Editing a nanobody against a Hyphomicrobiales isochorismatase family protein

The starting design was a 120-residue nanobody (VHH) that lay against the strands and adjoining loops of an isochorismatase family protein from Hyphomicrobiales. Every structure and outcome here was computed, with predictions rather than experiments deciding how each design fared. Residues are numbered sequentially along each chain, not by an antibody scheme.

Target (possibly a single domain): MSLPTKLVVVMAFDLADNGELAPAFDAVQFDSEERALRSARDLSRKHHGVIAWSRDAEPNIGEYGPPTTIFQSGEIPDME

Starting nanobody: QVQLQESGGGLVQAGGSLRLSCAASGSIFSNGIMGWYRQAPGKQRELVAHSRGPSRTDYADSVKGRFTISRDNAKNTVYLQMNSLKPEDTAVYYCNAVVASLTMGFEVYWGQGTQVTVSS

In silico complex, binder last:
Amino acid sequence: MSLPTKLVVVMAFDLADNGELAPAFDAVQFDSEERALRSARDLSRKHHGVIAWSRDAEPNIGEYGPPTTIFQSGEIPDME
Amino acid sequence: QVQLQESGGGLVQAGGSLRLSCAASGSIFSNGIMGWYRQAPGKQRELVAHSRGPSRTDYADSVKGRFTISRDNAKNTVYLQMNSLKPEDTAVYYCNAVVASLTMGFEVYWGQGTQVTVSS
């Protein structure tokens, strides 16, 4: 039986002129945690902060698992 | 502004084929997990297929081998090719997208639905 689909995401942040963290680009979805990790490691050399995370998703019933951090480097904004 | 729009439903005889289309905005299409759900009268809506990227697809057991989800990046469109249709496939079919937010959350988009009716 297939597992629920998994949302796997990489985000990167840079310091804006006003000193606040701003996204470097739109969040990028990946089809595997391994590919997300590789991308996040590469991005960490180019950006002030990087995070890769995943969540299980069951959108039909509106249920989602908690976020799991795959990779984190540098400074990222408060994620609440 | 249109987020997701389905088309391609209709009436078809058992054993026949239909192709459903779901047109999405570019940002939803490129950043979303796209999928198809269906709801028959008196039943809960159920997953039919997900496309998480170019190489990762998942199908419900009831449609595996008969239905194929695919993407057309040039048109920002997701398709559901439905072959060997059975009366049990009769339902409203919904396009869905799950898009990550910058707060490690998500945004969920649903289309309006397209009716598929399979006659015996």

CDR3 supplied most of the nonpolar contact. Its M104 lay on target W53, P67 and M79 and made a backbone hydrogen bond to target R55, while its F106 covered target L7, R55 and Y64. In CDR2, R52 hydrogen-bonded to the backbone of target K6, and S55 and R56 met target D31. CDR1's I33 rested on target T5, L7 and Q29, and framework residues Y37, R45 and W110 gathered around target N60.

Each mutant was compared with the baseline, the best design up to that point. All edits were to the nanobody.

The combination R52K, N96T and F106R weakened the modelled interaction. The mutant could not be placed reliably, so its contacts were unknown. Replacing the ring at nanobody 106 with arginine may have put a positive charge uncomfortably close to target L7 and R55, but the edits were not separated. The starting design remained the baseline.

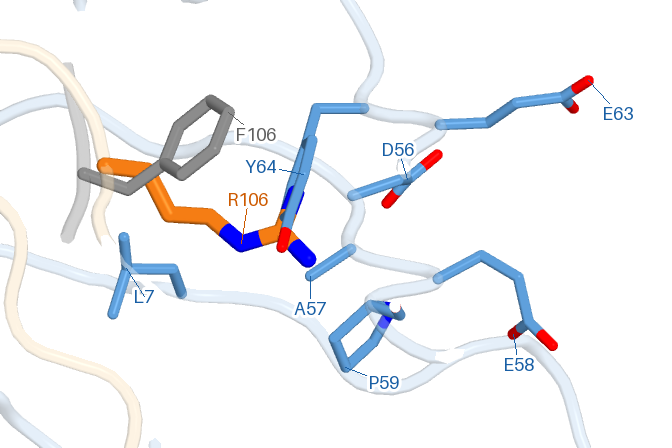
F106R laid onto the earlier pose near target L7, P59 and Y64, with the old side chain gray, the new one orange and target residues blue. Dashes in these pictures mark polar contacts in a single prediction; the text follows the consensus of the predictions, so the two can differ.

Y59F left the modelled interaction about the same. This CDR2 tyrosine had no consistent contact, and phenylalanine only grazed target L3, so the hydroxyl seemed to contribute little. The edit was not kept.

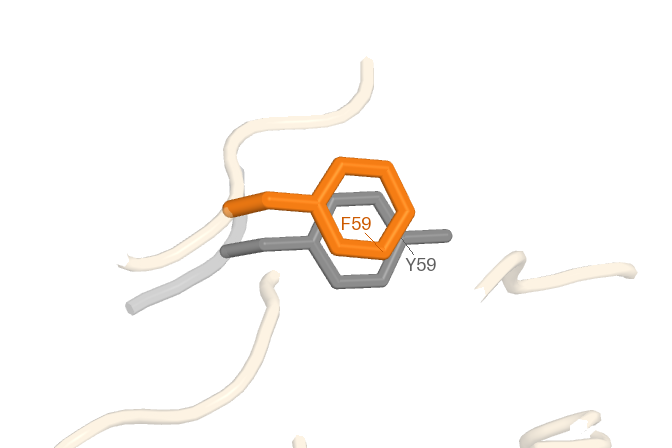
Y59F, with no target residue near enough to be drawn.

With R52K, R56N and F106V, the modelled interaction grew stronger. Nanobody K52 preserved the hydrogen bond to the target K6 backbone and now lay against target D31, whose backbone gained a hydrogen bond from nanobody N56. Nanobody V106 kept only target Y64 of the ring's former partners. Elsewhere, nanobody N31 and R45 gained bonds to the backbones of target A27 and N60, respectively, while nanobody L102 left target M11. Shorter polar side chains may have fitted better around target D31, though no single edit could be credited. All three entered the baseline.

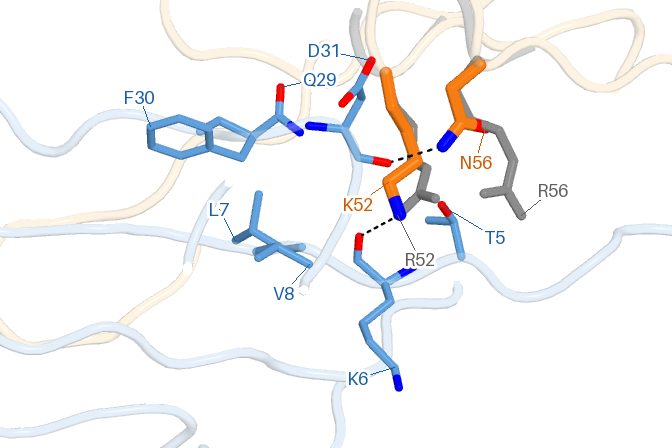
R52K and R56N beside target K6, Q29, F30 and D31.

K52Y made the modelled interaction much weaker, and no dependable pose emerged. The lysine had bonded to the target K6 backbone while lying beside acidic D31. A bulky, neutral ring probably could not fill both roles, and the lysine stayed.

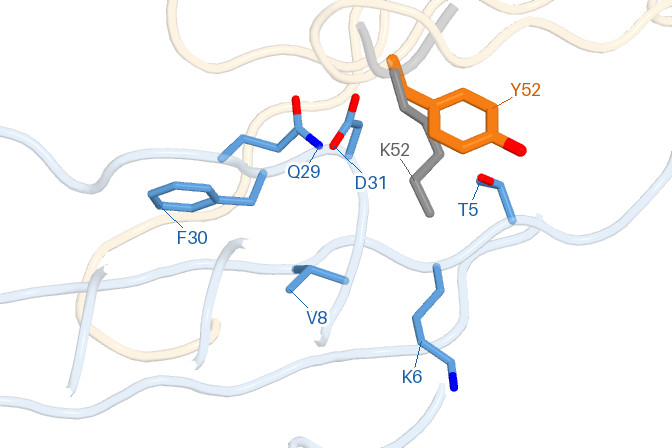
K52Y laid onto the earlier pose near target K6, Q29 and D31.

T103G made no appreciable difference to the modelled interaction. Threonine and glycine alike only brushed target M79 from this CDR3 position, and neighbouring nanobody L102 lost its contact with target P23. The baseline was unchanged.

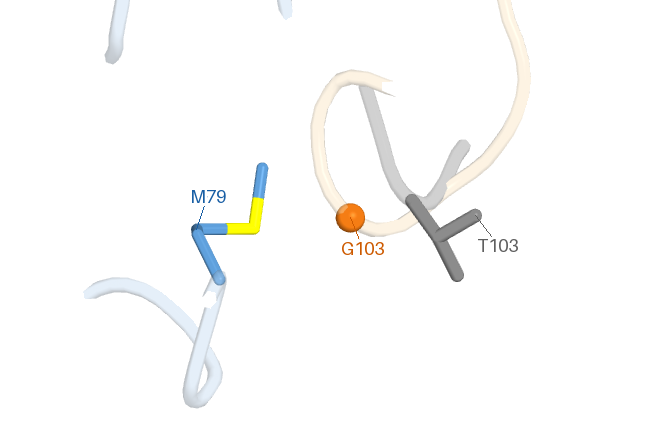
T103G beside target M79.

The modelled interaction weakened with L102F and M104R. Nanobody F102 added target F13 to its contact with P23, and nanobody R104 retained methionine's contacts while forming a salt bridge to target E80. Nanobody R45 lost its bond to the target N60 backbone. The cost of placing a charge against target W53 and M79 may have outweighed the new contacts, although either edit could have been responsible. Neither was kept.

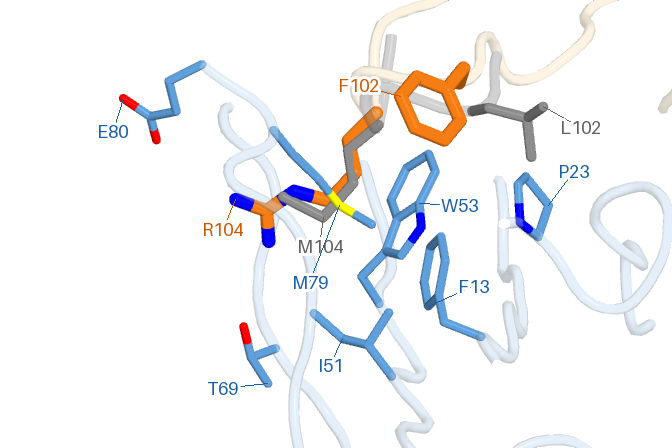
M104R and L102F among target F13, P23, W53, M79 and E80.

I33V with N96I also gave a weaker modelled interaction. The shorter valine in CDR1 no longer reached target L7, and nanobody I96 lacked even asparagine's slight contact with target P59. Nanobody Y37, V98 and V106 gained packing, but nanobody R45 lost its hydrogen bonds to target N60. Those losses plausibly mattered more than the gains, and the pair was dropped.

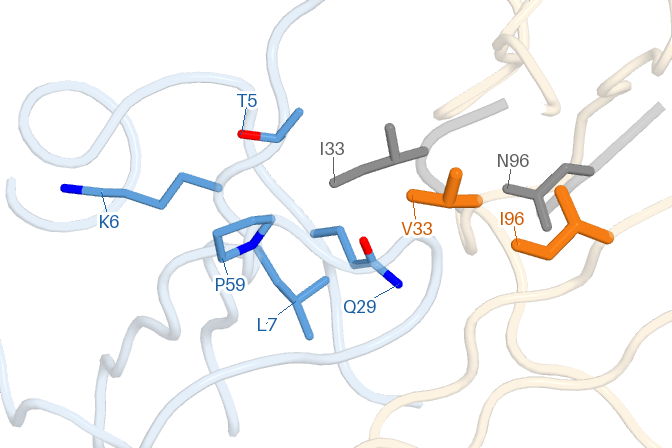
I33V and N96I near target T5, L7, Q29 and P59.

Pairing K52Y with V108L weakened the modelled interaction sharply and left the pose uncertain. Nanobody V108 had rested on target Y64, but little could be learned about leucine there, since K52Y alone had already caused a large loss. The baseline stood.

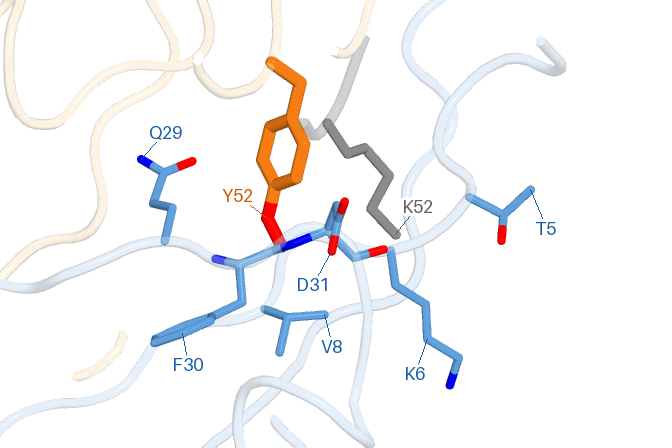
K52Y near target K6, Q29 and D31.

G53S and M104F together strengthened the modelled interaction. Where glycine had hardly met target D31, nanobody S53 packed against it and formed a hydrogen bond. Nanobody F104 kept target W53, M79 and the backbone bond to R55, exchanging P67 for M11 and I51. Nanobody V108 gained target P59, while nanobody N31 lost its bond to target A27. A hydroxyl beside an aspartate and a ring in a nonpolar patch were both plausible contributors, and both were carried forward.

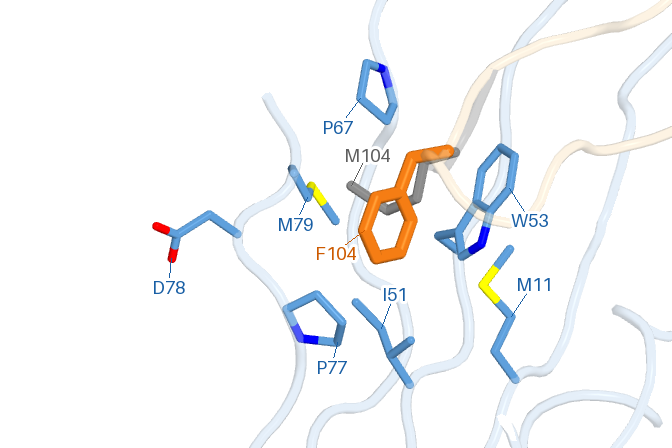
M104F among target M11, I51, W53, P67 and M79.

N31S, H50S and L102W produced a weaker modelled interaction. Nanobody S31 settled against target V28, but serine at nanobody 50 gave up histidine's contact with target T5. Despite its size, nanobody W102 touched only target P23, whereas leucine had also reached M11 and A27 in this baseline. Nanobody K52 lost a backbone bond to target Q29 as well. The scattered losses could not be pinned on one edit, and none was retained.

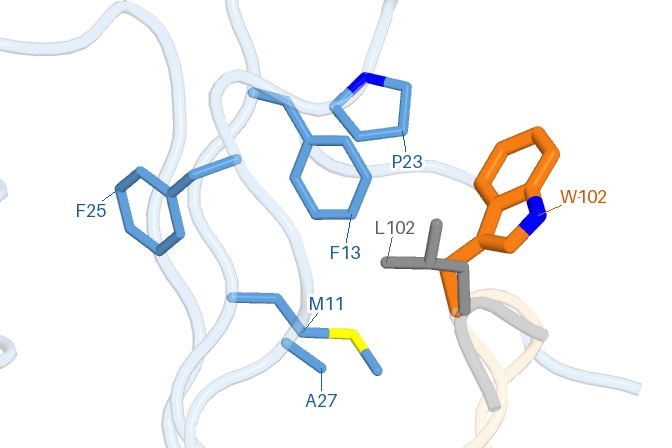
L102W near target M11, F13, P23 and A27.

The modelled interaction fell steeply with G32T and F104S, and the mutant had no trustworthy pose. Serine was probably too small and polar to replace the ring against target I51, W53 and M79. Threonine may also have strained CDR1, where glycine had just skimmed target Q29. Both were discarded.

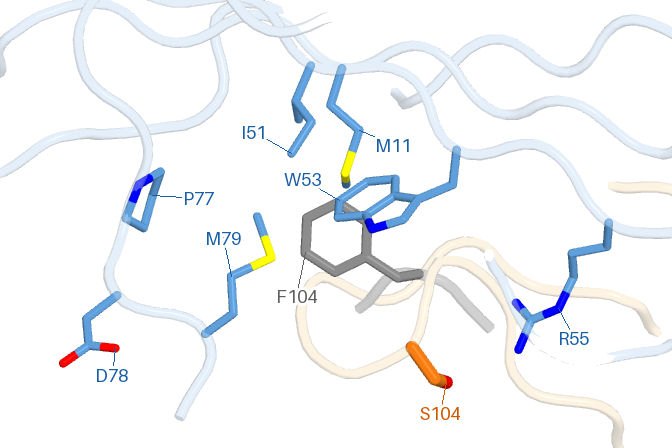
F104S near target I51, W53, R55 and M79.

Y59S, L102R and F104L left the modelled interaction weaker. Nanobody S59 lost a faint contact with target L3, and nanobody R102 gave up leucine's packing on target M11, P23 and A27. Nanobody L104 reached the same residues as the original methionine, regaining target P67 but missing M11 and I51. Nanobody K52 also lost its bond to the target K6 backbone. Thinner nonpolar coverage from CDR3 was one likely cause, and the baseline was retained.

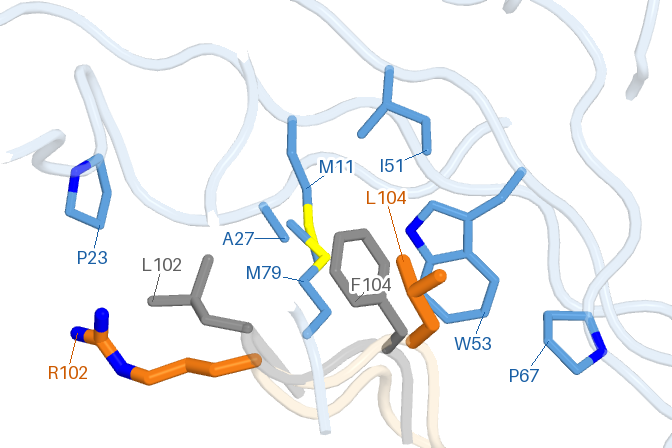
F104L and L102R near target M11, P23, I51, W53 and M79.

T103G, now on the baseline carrying S53 and F104, made the modelled interaction stronger. Threonine had no steady partner, and glycine came only lightly against target M11, W53 and M79. The larger changes were nearby: nanobody F104 traded target M11 for P67 and gained a backbone-to-backbone hydrogen bond with M79. Nanobody V106 reached target L7, while nanobody A100 left target W53. Glycine's flexibility may have let the loop settle around the phenylalanine, which would explain why the same edit had been neutral beside methionine. It joined the baseline.

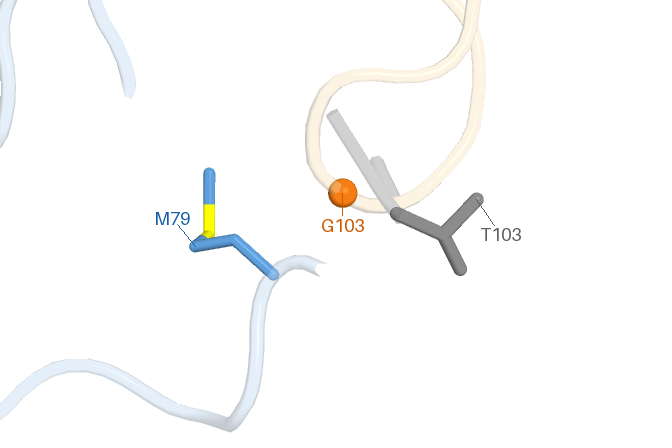
T103G next to target M79.

Under I28T, K52Q and F104R, the modelled interaction became far weaker, and the pose shifted. Nanobody position 28 made no steady contact before or after. Nanobody Q52 bonded to the backbone of target F30 instead of K6 and left D31. Nanobody R104 found target T69 but lost I51 and the backbone pairing with M79. Farther away, nanobody I33 left target L7 and nanobody R45 lost bonds to target N60. Disturbing two central positions at once probably unseated the nanobody, and the edits were rejected.

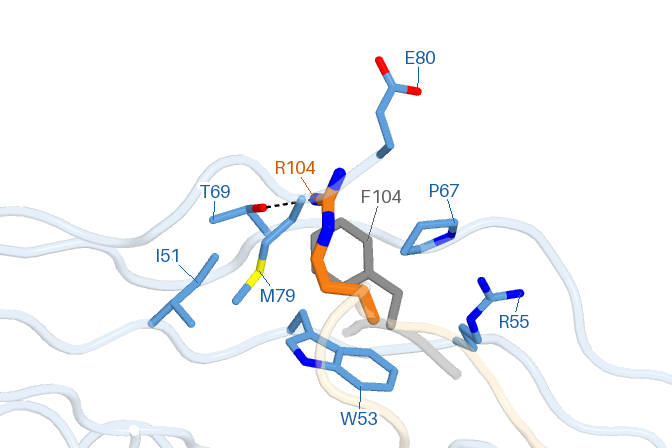
F104R among target I51, W53, T69, M79 and E80.

I33K, A100K and V106L greatly weakened the modelled interaction. No pose could be assigned with confidence. The original residues had all lain on nonpolar surface, nanobody I33 on target L7, A100 on target V9, and V106 on target L7 and Y64. Two long, charged lysines probably suited that surface poorly, while leucine's effect could not be separated. The baseline carried on unchanged.

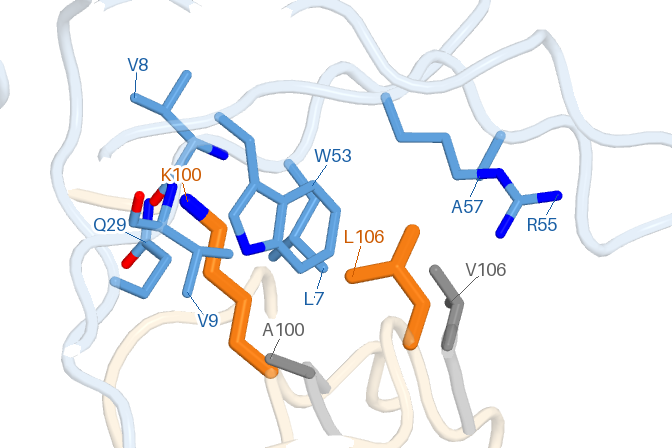
V106L and A100K laid onto the earlier pose near target L7, V9, W53 and R55.

A weaker modelled interaction followed N31V, S53F and F104Y. Nanobody V31 lost asparagine's light contacts with target A27, V28 and Q29. Nanobody F53 bonded to target D31 backbone to backbone, in place of serine's hydrogen bond, and nanobody N56 switched to bonding that residue through its own backbone. Nanobody Y104 kept the ring's contacts and added target E80. The altered bonding around target D31 or the extra hydroxyl could have been the cost, and nothing was kept.

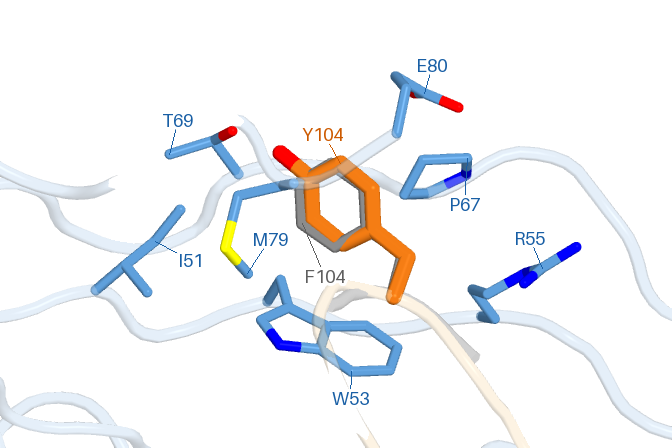
F104Y among target I51, W53, P67, M79 and E80.

S101G and V108D strengthened the modelled interaction. Nanobody position 101 only skirted target M11 with either residue. Nanobody D108 exchanged valine's packing on target P59 and Y64 for a hydrogen bond to Y64, and nanobody V106 gained target R55. A carboxylate is a good partner for a tyrosine hydroxyl, though added loop flexibility may also have helped. The pair became part of the baseline.

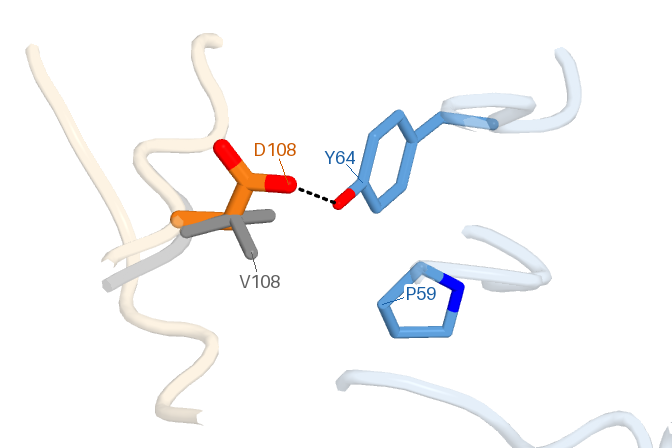
V108D beside target P59 and Y64.

With G101Y and F104Y, the modelled interaction got weaker. Nanobody Y101 touched target M11 no more than glycine had. Nanobody Y104 matched phenylalanine's contacts except for target E80, which phenylalanine had reached in this baseline. The contacts explained little of the loss, and neither edit was adopted.

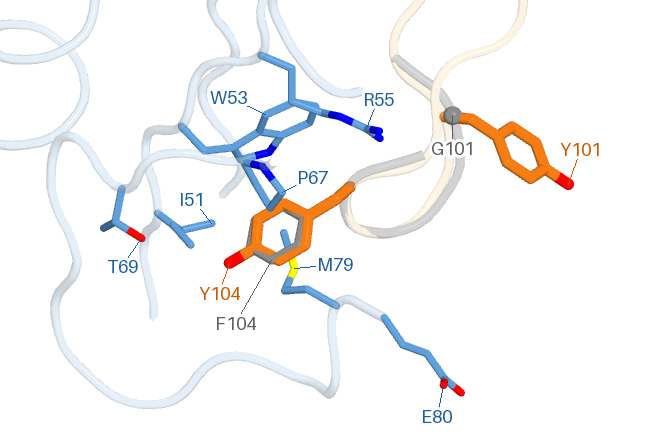
F104Y and G101Y near target I51, W53, M79 and E80.

The best design overall carried R52K, G53S, R56N, S101G, T103G, M104F, F106V and V108D. Its modelled interaction was far stronger than that of the starting design, and its interface was predicted with confidence.

Final nanobody: QVQLQESGGGLVQAGGSLRLSCAASGSIFSNGIMGWYRQAPGKQRELVAHSKSPSNTDYADSVKGRFTISRDNAKNTVYLQMNSLKPEDTAVYYCNAVVAGLGFGVEDYWGQGTQVTVSS

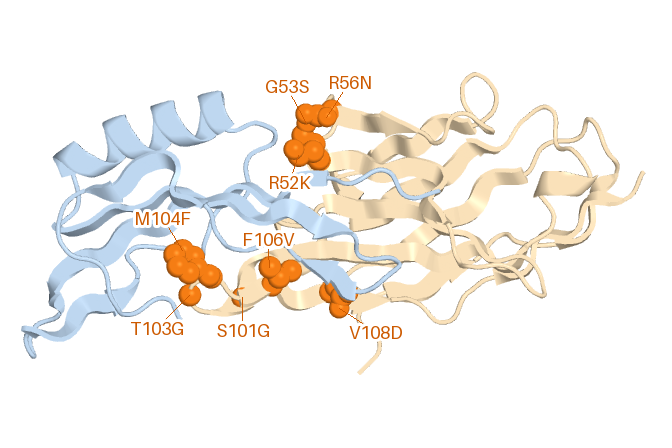
The whole final complex, with the target pale blue, the nanobody pale orange and side chains that differ from the start as orange spheres.

The predictions favored a nonpolar CDR3 centre with polar contacts around it. Phenylalanine at nanobody 104 covered target I51, W53, P67 and M79 while its backbone bonded to target R55 and M79, and glycine at nanobody 103 helped in that setting. Nanobody I33, A100 and V106 supplied compact nonpolar side chains for target L7, V9 and Y64. In CDR2, the favored set was lysine at 52 for the target K6 backbone, with serine at 53 and asparagine at 56 bonding to target D31. Aspartate at nanobody 108 partnered target Y64, nanobody H50 rested on target T5, and framework Y37, R45 and W110 held target N60.

The clearest thing to avoid was tyrosine at nanobody 52, which was predicted to be much weaker on its own. Evidence from combined edits also argued against replacing nanobody F104 with arginine, serine, leucine or tyrosine, enlarging nanobody L102, or putting positive charges at nanobody 33, 100 and 106.